# Design review: a minibinder for tRNA pseudouridine synthase A

The target was tRNA pseudouridine synthase A from Bacillota.

Target sequence: MDRYKVTVCYDGTNYAGWQKQDNARSIQEEIECALAKINEEAVEIVASGRTDAHVHALAQVFHFDAKKALSDEQWVRACNSLLPKDIRILKVEKVSDSFHARFDAVRKRYDYYITNDVLNPFLENYMGKDRKSLDVAYMQECANVFIGTHDFTSFTSSKIDERKSRIKTIYRLEVQQEANAVHIIFEGNAFLRYMVRMLAQVLIEAGKHRLTKEAISQMLEAKDKHACRYKASANGLYLVRVDYQDNSSPMG

Starting binder sequence: MEELKRLYRVFKEFINRLDRDTLRGLGKEGDPEFARRPYALRDVINERQARRFRALERELRRRQ

Computed backbone of the complex, before any changes:
Amino acid sequence: MDRYKVTVCYDGTNYAGWQKQDNARSIQEEIECALAKINEEAVEIVASGRTDAHVHALAQVFHFDAKKALSDEQWVRACNSLLPKDIRILKVEKVSDSFHARFDAVRKRYDYYITNDVLNPFLENYMGKDRKSLDVAYMQECANVFIGTHDFTSFTSSKIDERKSRIKTIYRLEVQQEANAVHIIFEGNAFLRYMVRMLAQVLIEAGKHRLTKEAISQMLEAKDKHACRYKASANGLYLVRVDYQDNSSPMG
Amino acid sequence: MEELKRLYRVFKEFINRLDRDTLRGLGKEGDPEFARRPYALRDVINERQARRFRALERELRRRQ
Repeated sequence: MDRYKVTVCYDGTNYAGWQKQDNARSIQEEIECALAKINEEAVEIVASGRTDAHVHALAQVFHFDAKKALSDEQWVRACNSLLPKDIRILKVEKVSDSFHARFDAVRKRYDYYITNDVLNPFLENYMGKDRKSLDVAYMQECANVFIGTHDFTSFTSSKIDERKSRIKTIYRLEVQQEANAVHIIFEGNAFLRYMVRMLAQVLIEAGKHRLTKEAISQMLEAKDKHACRYKASANGLYLVRVDYQDNSSPMG
Repeated sequence: MEELKRLYRVFKEFINRLDRDTLRGLGKEGDPEFARRPYALRDVINERQARRFRALERELRRRQ
């Protein structure tokens, strides 16, 4: 068995997310099916993190083990010949059998895009939409509340496993006005289920002056799974990058 | 028609930026061999949206 680290991009529009599930198309199932055909036996893949239905990825990472002896470039070409075109393998690397795509990840970047061009059919599946002009300076002021290490219990699924740590560190949270979109950049060590989409919508509400910085601080300090009822649309969210440490065991 | 073309250009500018961000994430920004890959997500999305553009163009012409 050799272990491979794989970088993949996908347009999430037509998928019910990463996670394989009954009666729905998933990114995981499509990739596992392609790998099984190449490997001539079942292959399980393990992602750095799941992406929700309709969320996109520029550089998601997963790992798998296989007995089939192919070069890294042969794996790329074989997978891409079998996959739906909206899922593209970008890179395959043979790695240590101790590599773990989820546990070794030390940093992730997500980007969220919102357009005021709400009737643009070409952006429909690729940006969140809000007809109101957003106060980007105030959004940034509010975003600064979330930078650093906090208990993010208020900004995750109410169904989250009680055993899972809710302490996360956000290293970077930037709000930028671009020509045709407001662009929010999230970098952190890890994110909880729905966390990025919940933070994105809270910031959008702040940009409309429907939430104050003080109210946002109170939501964060509440440490209450029911404190935040905001969650941005999935189609504006992109998993941009997952970072790993050089050659070391991932559990560090 | 000019508005439809403007909307399409906005999308094209966005998707080109995303393609550059993908390359940067891999450390391959500016690598011409990588940019020539026939399976680049940008090309797939562009083909899909070009079909949408032509469909909307046909609809606008019918309404005139």

The structures and binding effects described here, however plausible, were computed and not measured.

## 1. p.Phe11Gly

Following p.Phe11Gly, the binder was predicted to bind the target far more strongly than the starting design. In binder helix 1, Phe11 had rested against target Phe122, whereas glycine only grazed target Phe122 and Leu123. Nearby, binder Phe14 gained packing against target Leu123 and Tyr126, and binder Ile15 also reached Tyr126, although binder Leu18, Thr22 and Leu26 lost some contacts. The bulky ring may have kept this stretch of helix from settling onto the target. This candidate became the template, the design on which further changes were made.

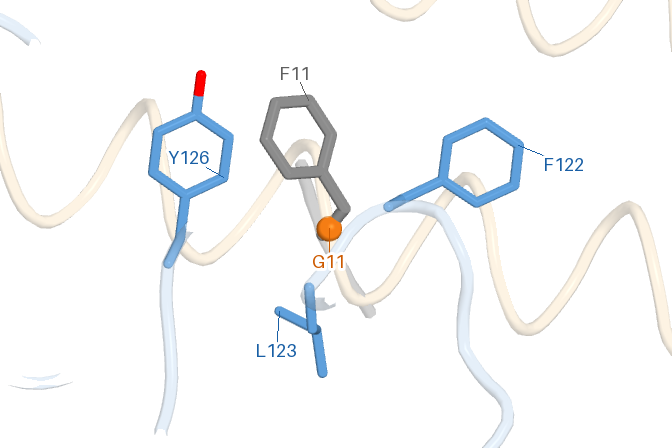
The p.Phe11Gly site, with the old side chain in gray, the new residue in orange and target Phe122, Leu123 and Tyr126 in blue. Dashes in these pictures mark polar contacts in a single prediction; the text follows the consensus of the predictions, so the two can differ.

## 2. p.Gly25Glu

The change p.Gly25Glu gave a worse predicted binder than the template. Gly25, in binder helix 1, had made no lasting contact with the target. Glutamate formed salt bridges with target Arg109 and Arg241 and lay against Val240, but binder Arg17 lost its hydrogen bonds to target Tyr113 and His183. The new charge pairs may not have repaid that loss, and the template kept glycine.

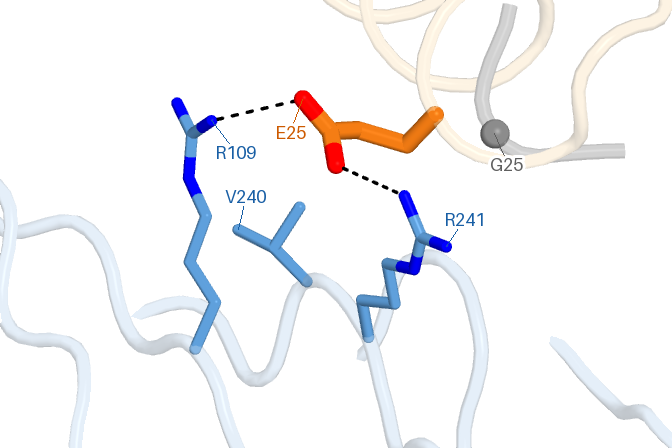
The p.Gly25Glu change beside target Arg109, Val240 and Arg241.

## 3. p.Asp19Phe

The computed outcome of p.Asp19Phe was a complex about as stable as before. Asp19, in binder helix 1, had no regular partner, while phenylalanine reached target Leu58. Binder Leu18 and Phe34 also gained packing, but binder Phe14 parted from target Tyr126 and binder Arg17 from target Tyr113. Gains and losses appeared to cancel, and the template stayed as it was.

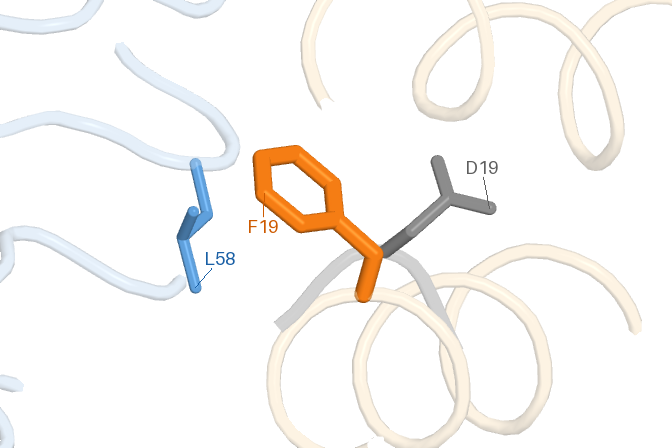
The p.Asp19Phe change beside target Leu58.

## 4. p.Leu7Gln

With p.Leu7Gln on the binder, predicted binding was level with the template. Leu7, early in helix 1, had packed against target Asn120 and Phe122, with a hydrogen bond from its own backbone to Asn120. Glutamine preserved these, touched target Pro121 and hydrogen-bonded to the backbone of target Leu119, while binder Arg17 lost its bond to target Tyr113. An amide gives up bonds to water when it binds, which may have limited any benefit. The change was not kept.

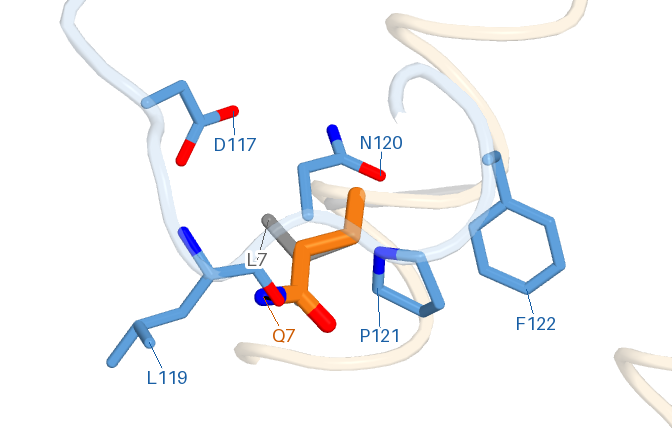
The p.Leu7Gln change with target Leu119, Asn120, Pro121 and Phe122.

## 5. p.Pro38Phe

Variant p.Pro38Phe showed a gain in predicted affinity for the target. Pro38, in binder helix 2, had not engaged the target consistently, but phenylalanine lay against target Cys9, Leu58 and Leu90. In helix 1, binder Leu18 and Thr22 regained target Tyr113 and Leu58, respectively, and the backbone of binder Gly25 bonded to target Arg241. Covering the hydrophobic patch probably outweighed the contacts lost between binder Phe14 and target Tyr126, and between binder Arg17 and target Tyr113. This candidate became the template.

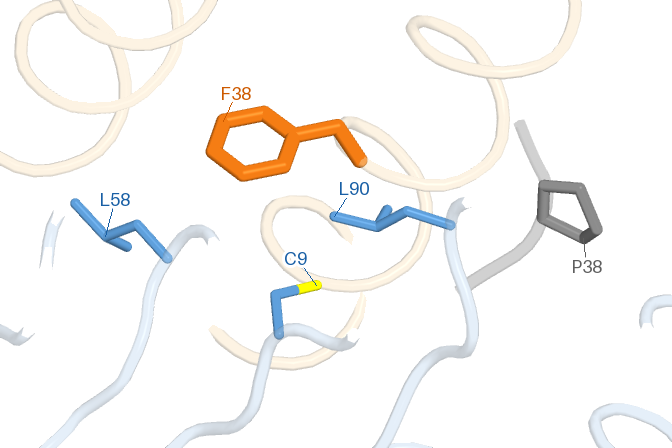
The p.Pro38Phe change with target Cys9, Leu58 and Leu90, the old binder overlaid on the new pose.

## 6. p.Val10Ala

In models of the complex, the p.Val10Ala variant bound about as favorably as the template. Val10, in binder helix 1, had leaned on target Asn180, whereas the shorter alanine merely brushed target Asn120. Binder Arg48 gained a salt bridge with target Asp11, while binder Phe14 and Phe38 lost target Tyr238 and Cys9, respectively. Valine's contact with a polar loop residue seemed to contribute little, but the template retained it.

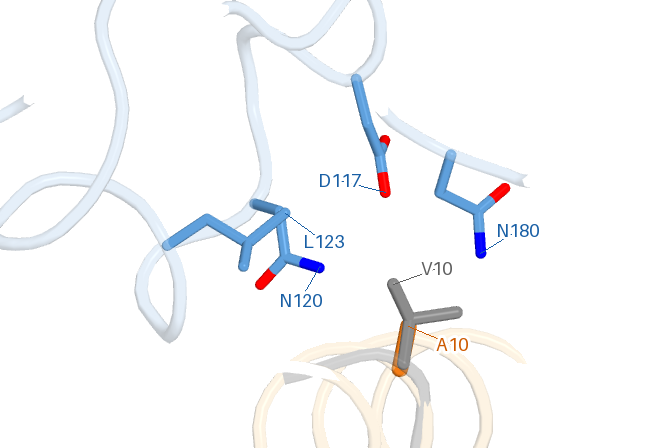
The p.Val10Ala change with target Asp117, Asn120, Leu123 and Asn180.

## 7. p.Leu7Gln

Following p.Leu7Gln, now on the template carrying Phe38, the binder was expected to bind about as strongly as before. Glutamine again added a hydrogen bond to the backbone of target Leu119 and contact with Pro121. However, binder Phe14 lost target Leu123, and binder Glu3 came near the likewise negative target Asp117. These costs may have offset the added bond, and leucine stayed.

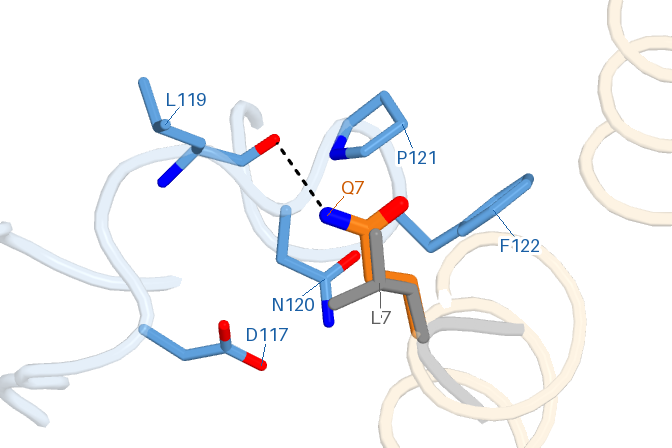
The p.Leu7Gln change near target Asp117, Leu119, Asn120, Pro121 and Phe122.

## 8. p.Gly25Glu

The change p.Gly25Glu made no appreciable difference to predicted binding on this template. Glutamate kept the backbone hydrogen bond that glycine now made to target Arg241 and added salt bridges with target Arg109 and Arg241. It also sat close to target Glu187, whose negative charge may have countered the attraction. Pairing with these arginines had helped on neither template, and the change was set aside.

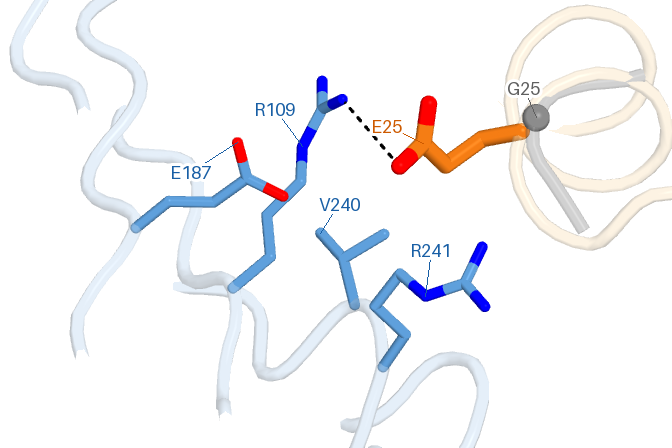
The p.Gly25Glu change among target Arg109, Glu187, Val240 and Arg241.

## 9. p.Leu7Ala

As modelled, p.Leu7Ala left the stability of the complex essentially unchanged. Alanine still packed against target Asn120 and Phe122 and kept the backbone hydrogen bond to Asn120, while binder Glu3 again approached target Asp117. Since a methyl group preserved the contacts, the position of the main chain probably mattered more here than side-chain length. The template was retained.

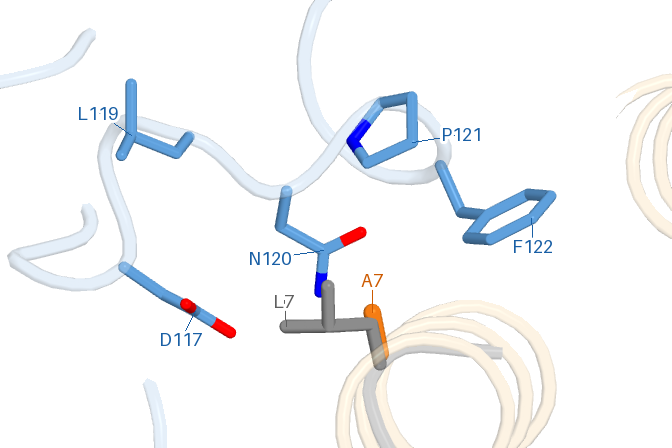
The p.Leu7Ala change near target Asp117, Asn120 and Phe122.

## 10. p.Leu7Arg

With p.Leu7Arg on the binder, computed binding was flat against the template. Arginine held leucine's contacts, lay along target Leu119 and hydrogen-bonded to that residue's backbone, but formed no salt bridge with nearby target Asp117. Binder Glu3 drew close to that aspartate, and binder Phe14 lost target Leu123. A long, positive side chain appeared tolerable but unrewarded, and it was not carried forward.

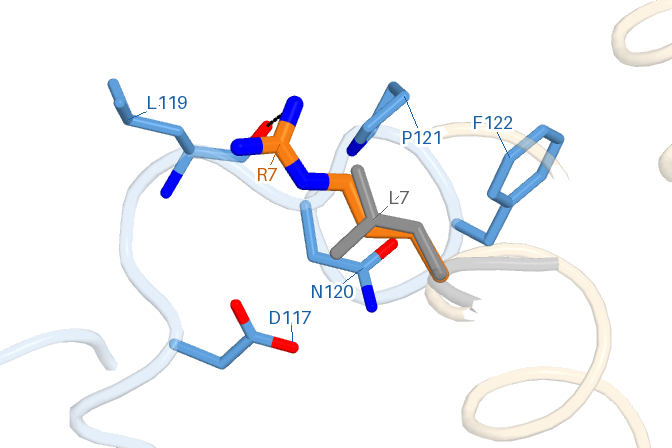
The p.Leu7Arg change with target Asp117, Leu119, Asn120 and Phe122.

## 11. p.Gln49Phe

Variant p.Gln49Phe showed no real change in predicted affinity. Gln49, in binder helix 2, had both packed against target Phe122 and hydrogen-bonded to its backbone. Phenylalanine gave up the bond but contacted target Tyr126 as well as Phe122, and binder Arg48 gained a salt bridge with target Asp11. Trading a polar bond for aromatic packing seemed roughly even, and glutamine remained.

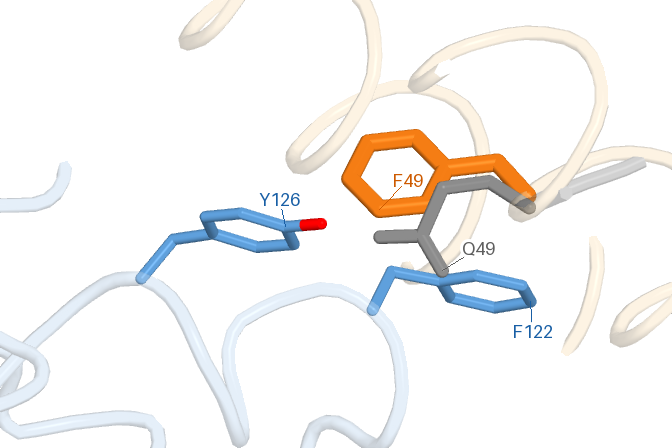
The p.Gln49Phe change beside target Phe122 and Tyr126.

## 12. p.Phe53Leu

In the modelled complex, the p.Phe53Leu variant bound about as well as the template. Leucine met target Phe122 from binder helix 2, as phenylalanine had, and no other contacts shifted. This suggested that a hydrophobic side chain sufficed here without an aromatic ring. The template kept Phe53.

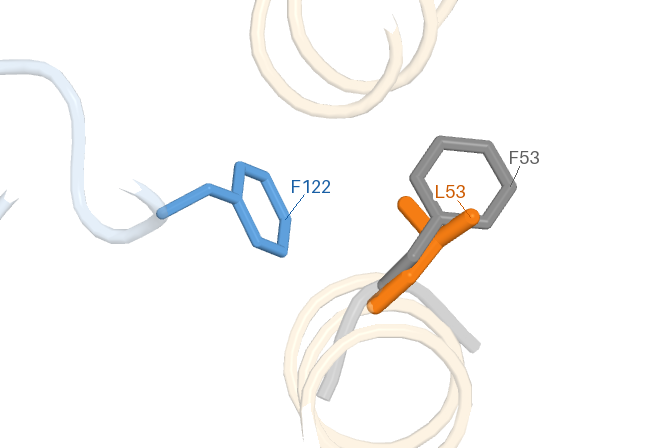
The p.Phe53Leu change beside target Phe122.

## 13. p.Leu4Tyr

Following p.Leu4Tyr, the binder was predicted to hold the target about as tightly as before. Leu4, near the start of binder helix 1, had packed against target Phe122, which tyrosine only skimmed. Binder Leu56 also lost contact with target Pro121. Packing at this end of the binder apparently had some slack, and the change was not adopted.

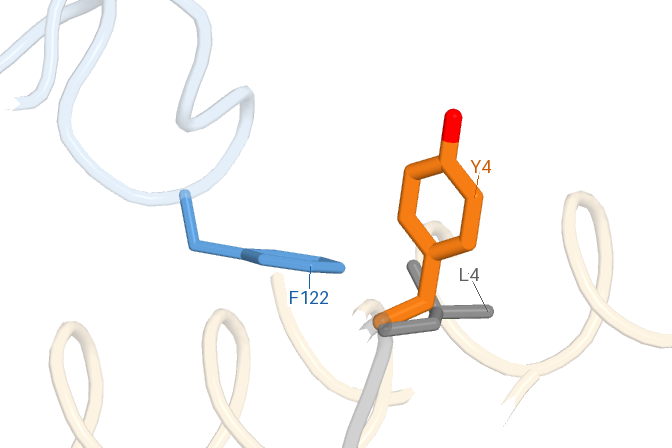
The p.Leu4Tyr change near target Phe122.

## 14. p.Gly11Ile

The change p.Gly11Ile left predicted binding much the same. Where glycine had made only glancing contact, isoleucine packed against target Phe122, Leu123 and Tyr126. Binder Val10 and Arg17 gained packing too, but binder Phe14 and Ile15 lost target Leu123 and Tyr126, respectively, and binder Gln49 lost its hydrogen bond. Isoleucine thus seemed to take over contacts from its neighbors. The starting phenylalanine's drawback was probably its size or shape, since the site could accept a side chain. Glycine stayed in the template.

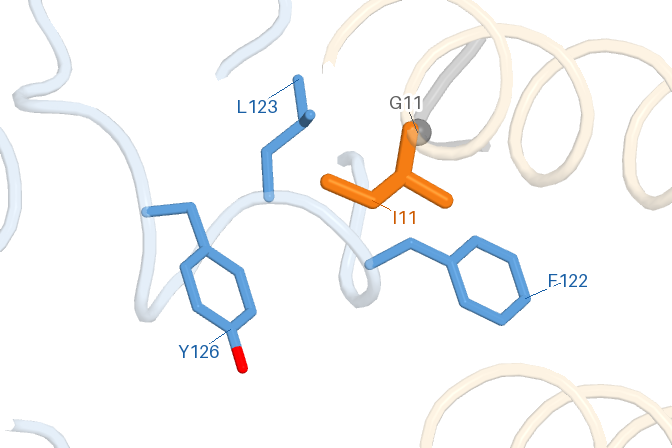
The p.Gly11Ile change with target Phe122, Leu123 and Tyr126.

## 15. p.Phe38Trp

The predicted outcome of p.Phe38Trp was a less stable complex. Tryptophan retained target Cys9 and Leu58 but no longer met target Leu90. Binder Leu18 also lost target Leu58, although binder Phe14 regained target Tyr126. The larger ring system probably fitted the hydrophobic patch less well and disturbed the packing beside it. The template kept phenylalanine.

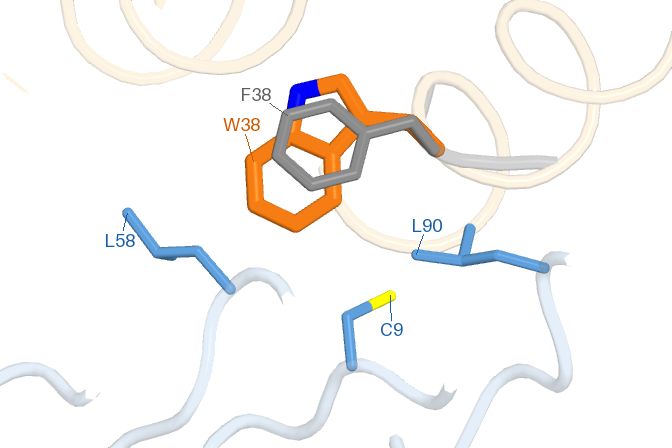
The p.Phe38Trp change with target Cys9, Leu58 and Leu90.

## 16. p.Asp19Phe

With p.Asp19Phe on the binder, predicted binding rose above that of the template. As in candidate 3, phenylalanine reached target Leu58 where aspartate had lacked a steady partner. Binder Arg48 gained a salt bridge with target Asp11, while binder Phe14 and Phe38 lost target Tyr238 and Cys9, respectively. The same change had been neutral alongside binder Pro38, so the rings at positions 19 and 38 may have cooperated in burying target Leu58. This candidate became the template.

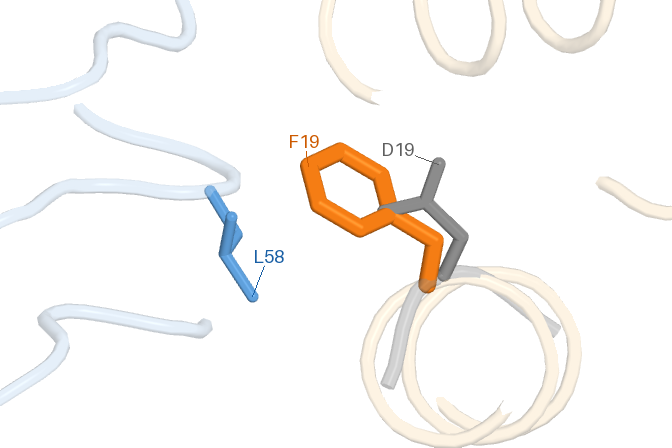
The p.Asp19Phe change next to target Leu58.

## 17. p.Leu7Gln

Variant p.Leu7Gln, made on the template carrying Phe19, showed about the same computed affinity. Glutamine once more bonded to the backbone of target Leu119 and touched target Pro121. Binder Arg52 lost its own packing against that proline, and binder Glu3 neared target Asp117. The extra hydrogen bond again seemed to bring no net benefit, and leucine was retained.

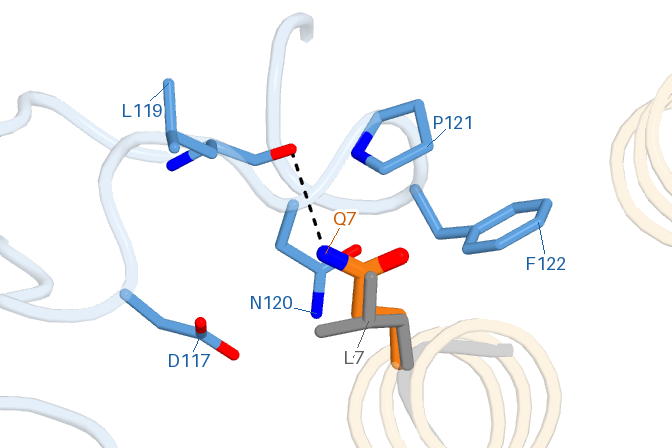
The p.Leu7Gln change beside target Asp117, Leu119, Asn120, Pro121 and Phe122.

## 18. p.Arg17Asn

In models of the complex, the p.Arg17Asn variant bound roughly as favorably as the template. Arg17, in binder helix 1, had formed a salt bridge with target Glu178, whereas the shorter, neutral asparagine found no lasting partner. Binder Phe38 regained target Cys9. Either the salt bridge was worth little or the recovered packing made up for it. The change was not kept.

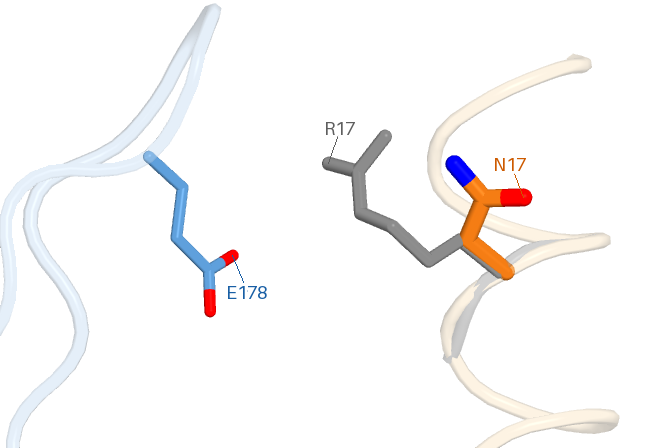
The p.Arg17Asn change near target Glu178.

## The final design

Candidate 16 was the best design overall, carrying p.Phe11Gly, p.Asp19Phe and p.Pro38Phe. It was predicted to bind far better than the starting design, and its interface was modelled with confidence.

Final binder sequence: MEELKRLYRVGKEFINRLFRDTLRGLGKEGDPEFARRFYALRDVINERQARRFRALERELRRRQ

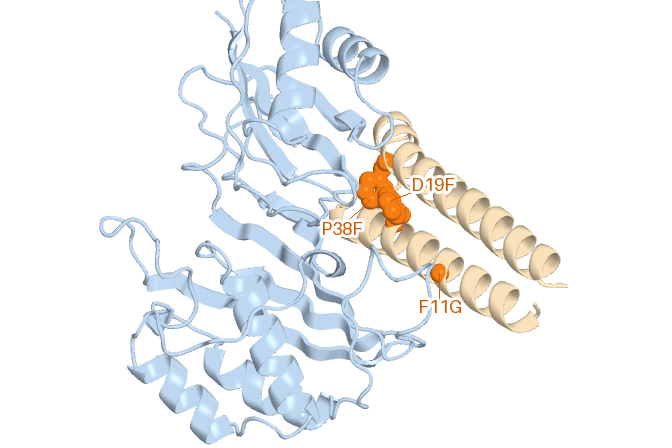
The whole final complex, with the target in pale blue, the binder in pale orange and the side chains that differ from the start as orange spheres.

## What this target wants from a binder

The predictions favored hydrophobic cover over target Leu58 and Leu90. Phenylalanine suited binder position 38 better than proline or tryptophan, and phenylalanine at 19 helped once Phe38 was present. Facing the target loop around Phe122, Leu123 and Tyr126, binder position 11 did far better with glycine than with phenylalanine, and isoleucine later matched glycine.

Much of the remaining modelled interface rested on binder Phe14, Ile15, Leu18, Leu26, Phe34, Leu41 and Ile45 for hydrophobic packing. Salt bridges joined binder Arg37 to target Glu73, binder Arg48 to target Asp11 and Asp86, and binder Arg52 to target Glu124. These positions were never varied, so the case for keeping their chemistry came from contacts alone. Binder position 7 accepted small, polar and positive side chains, all with the backbone bond to target Asn120 intact, and positions 4, 10, 17, 49 and 53 each tolerated the one substitution tried.

The predictions argued against phenylalanine at binder position 11, proline or tryptophan at 38, and glutamate at 25, which was neutral at best. Side chains that added hydrogen bonds or salt bridges brought no predicted gain. The favored changes appeared instead to relieve crowding or to cover nonpolar target surface with a ring of fitting size.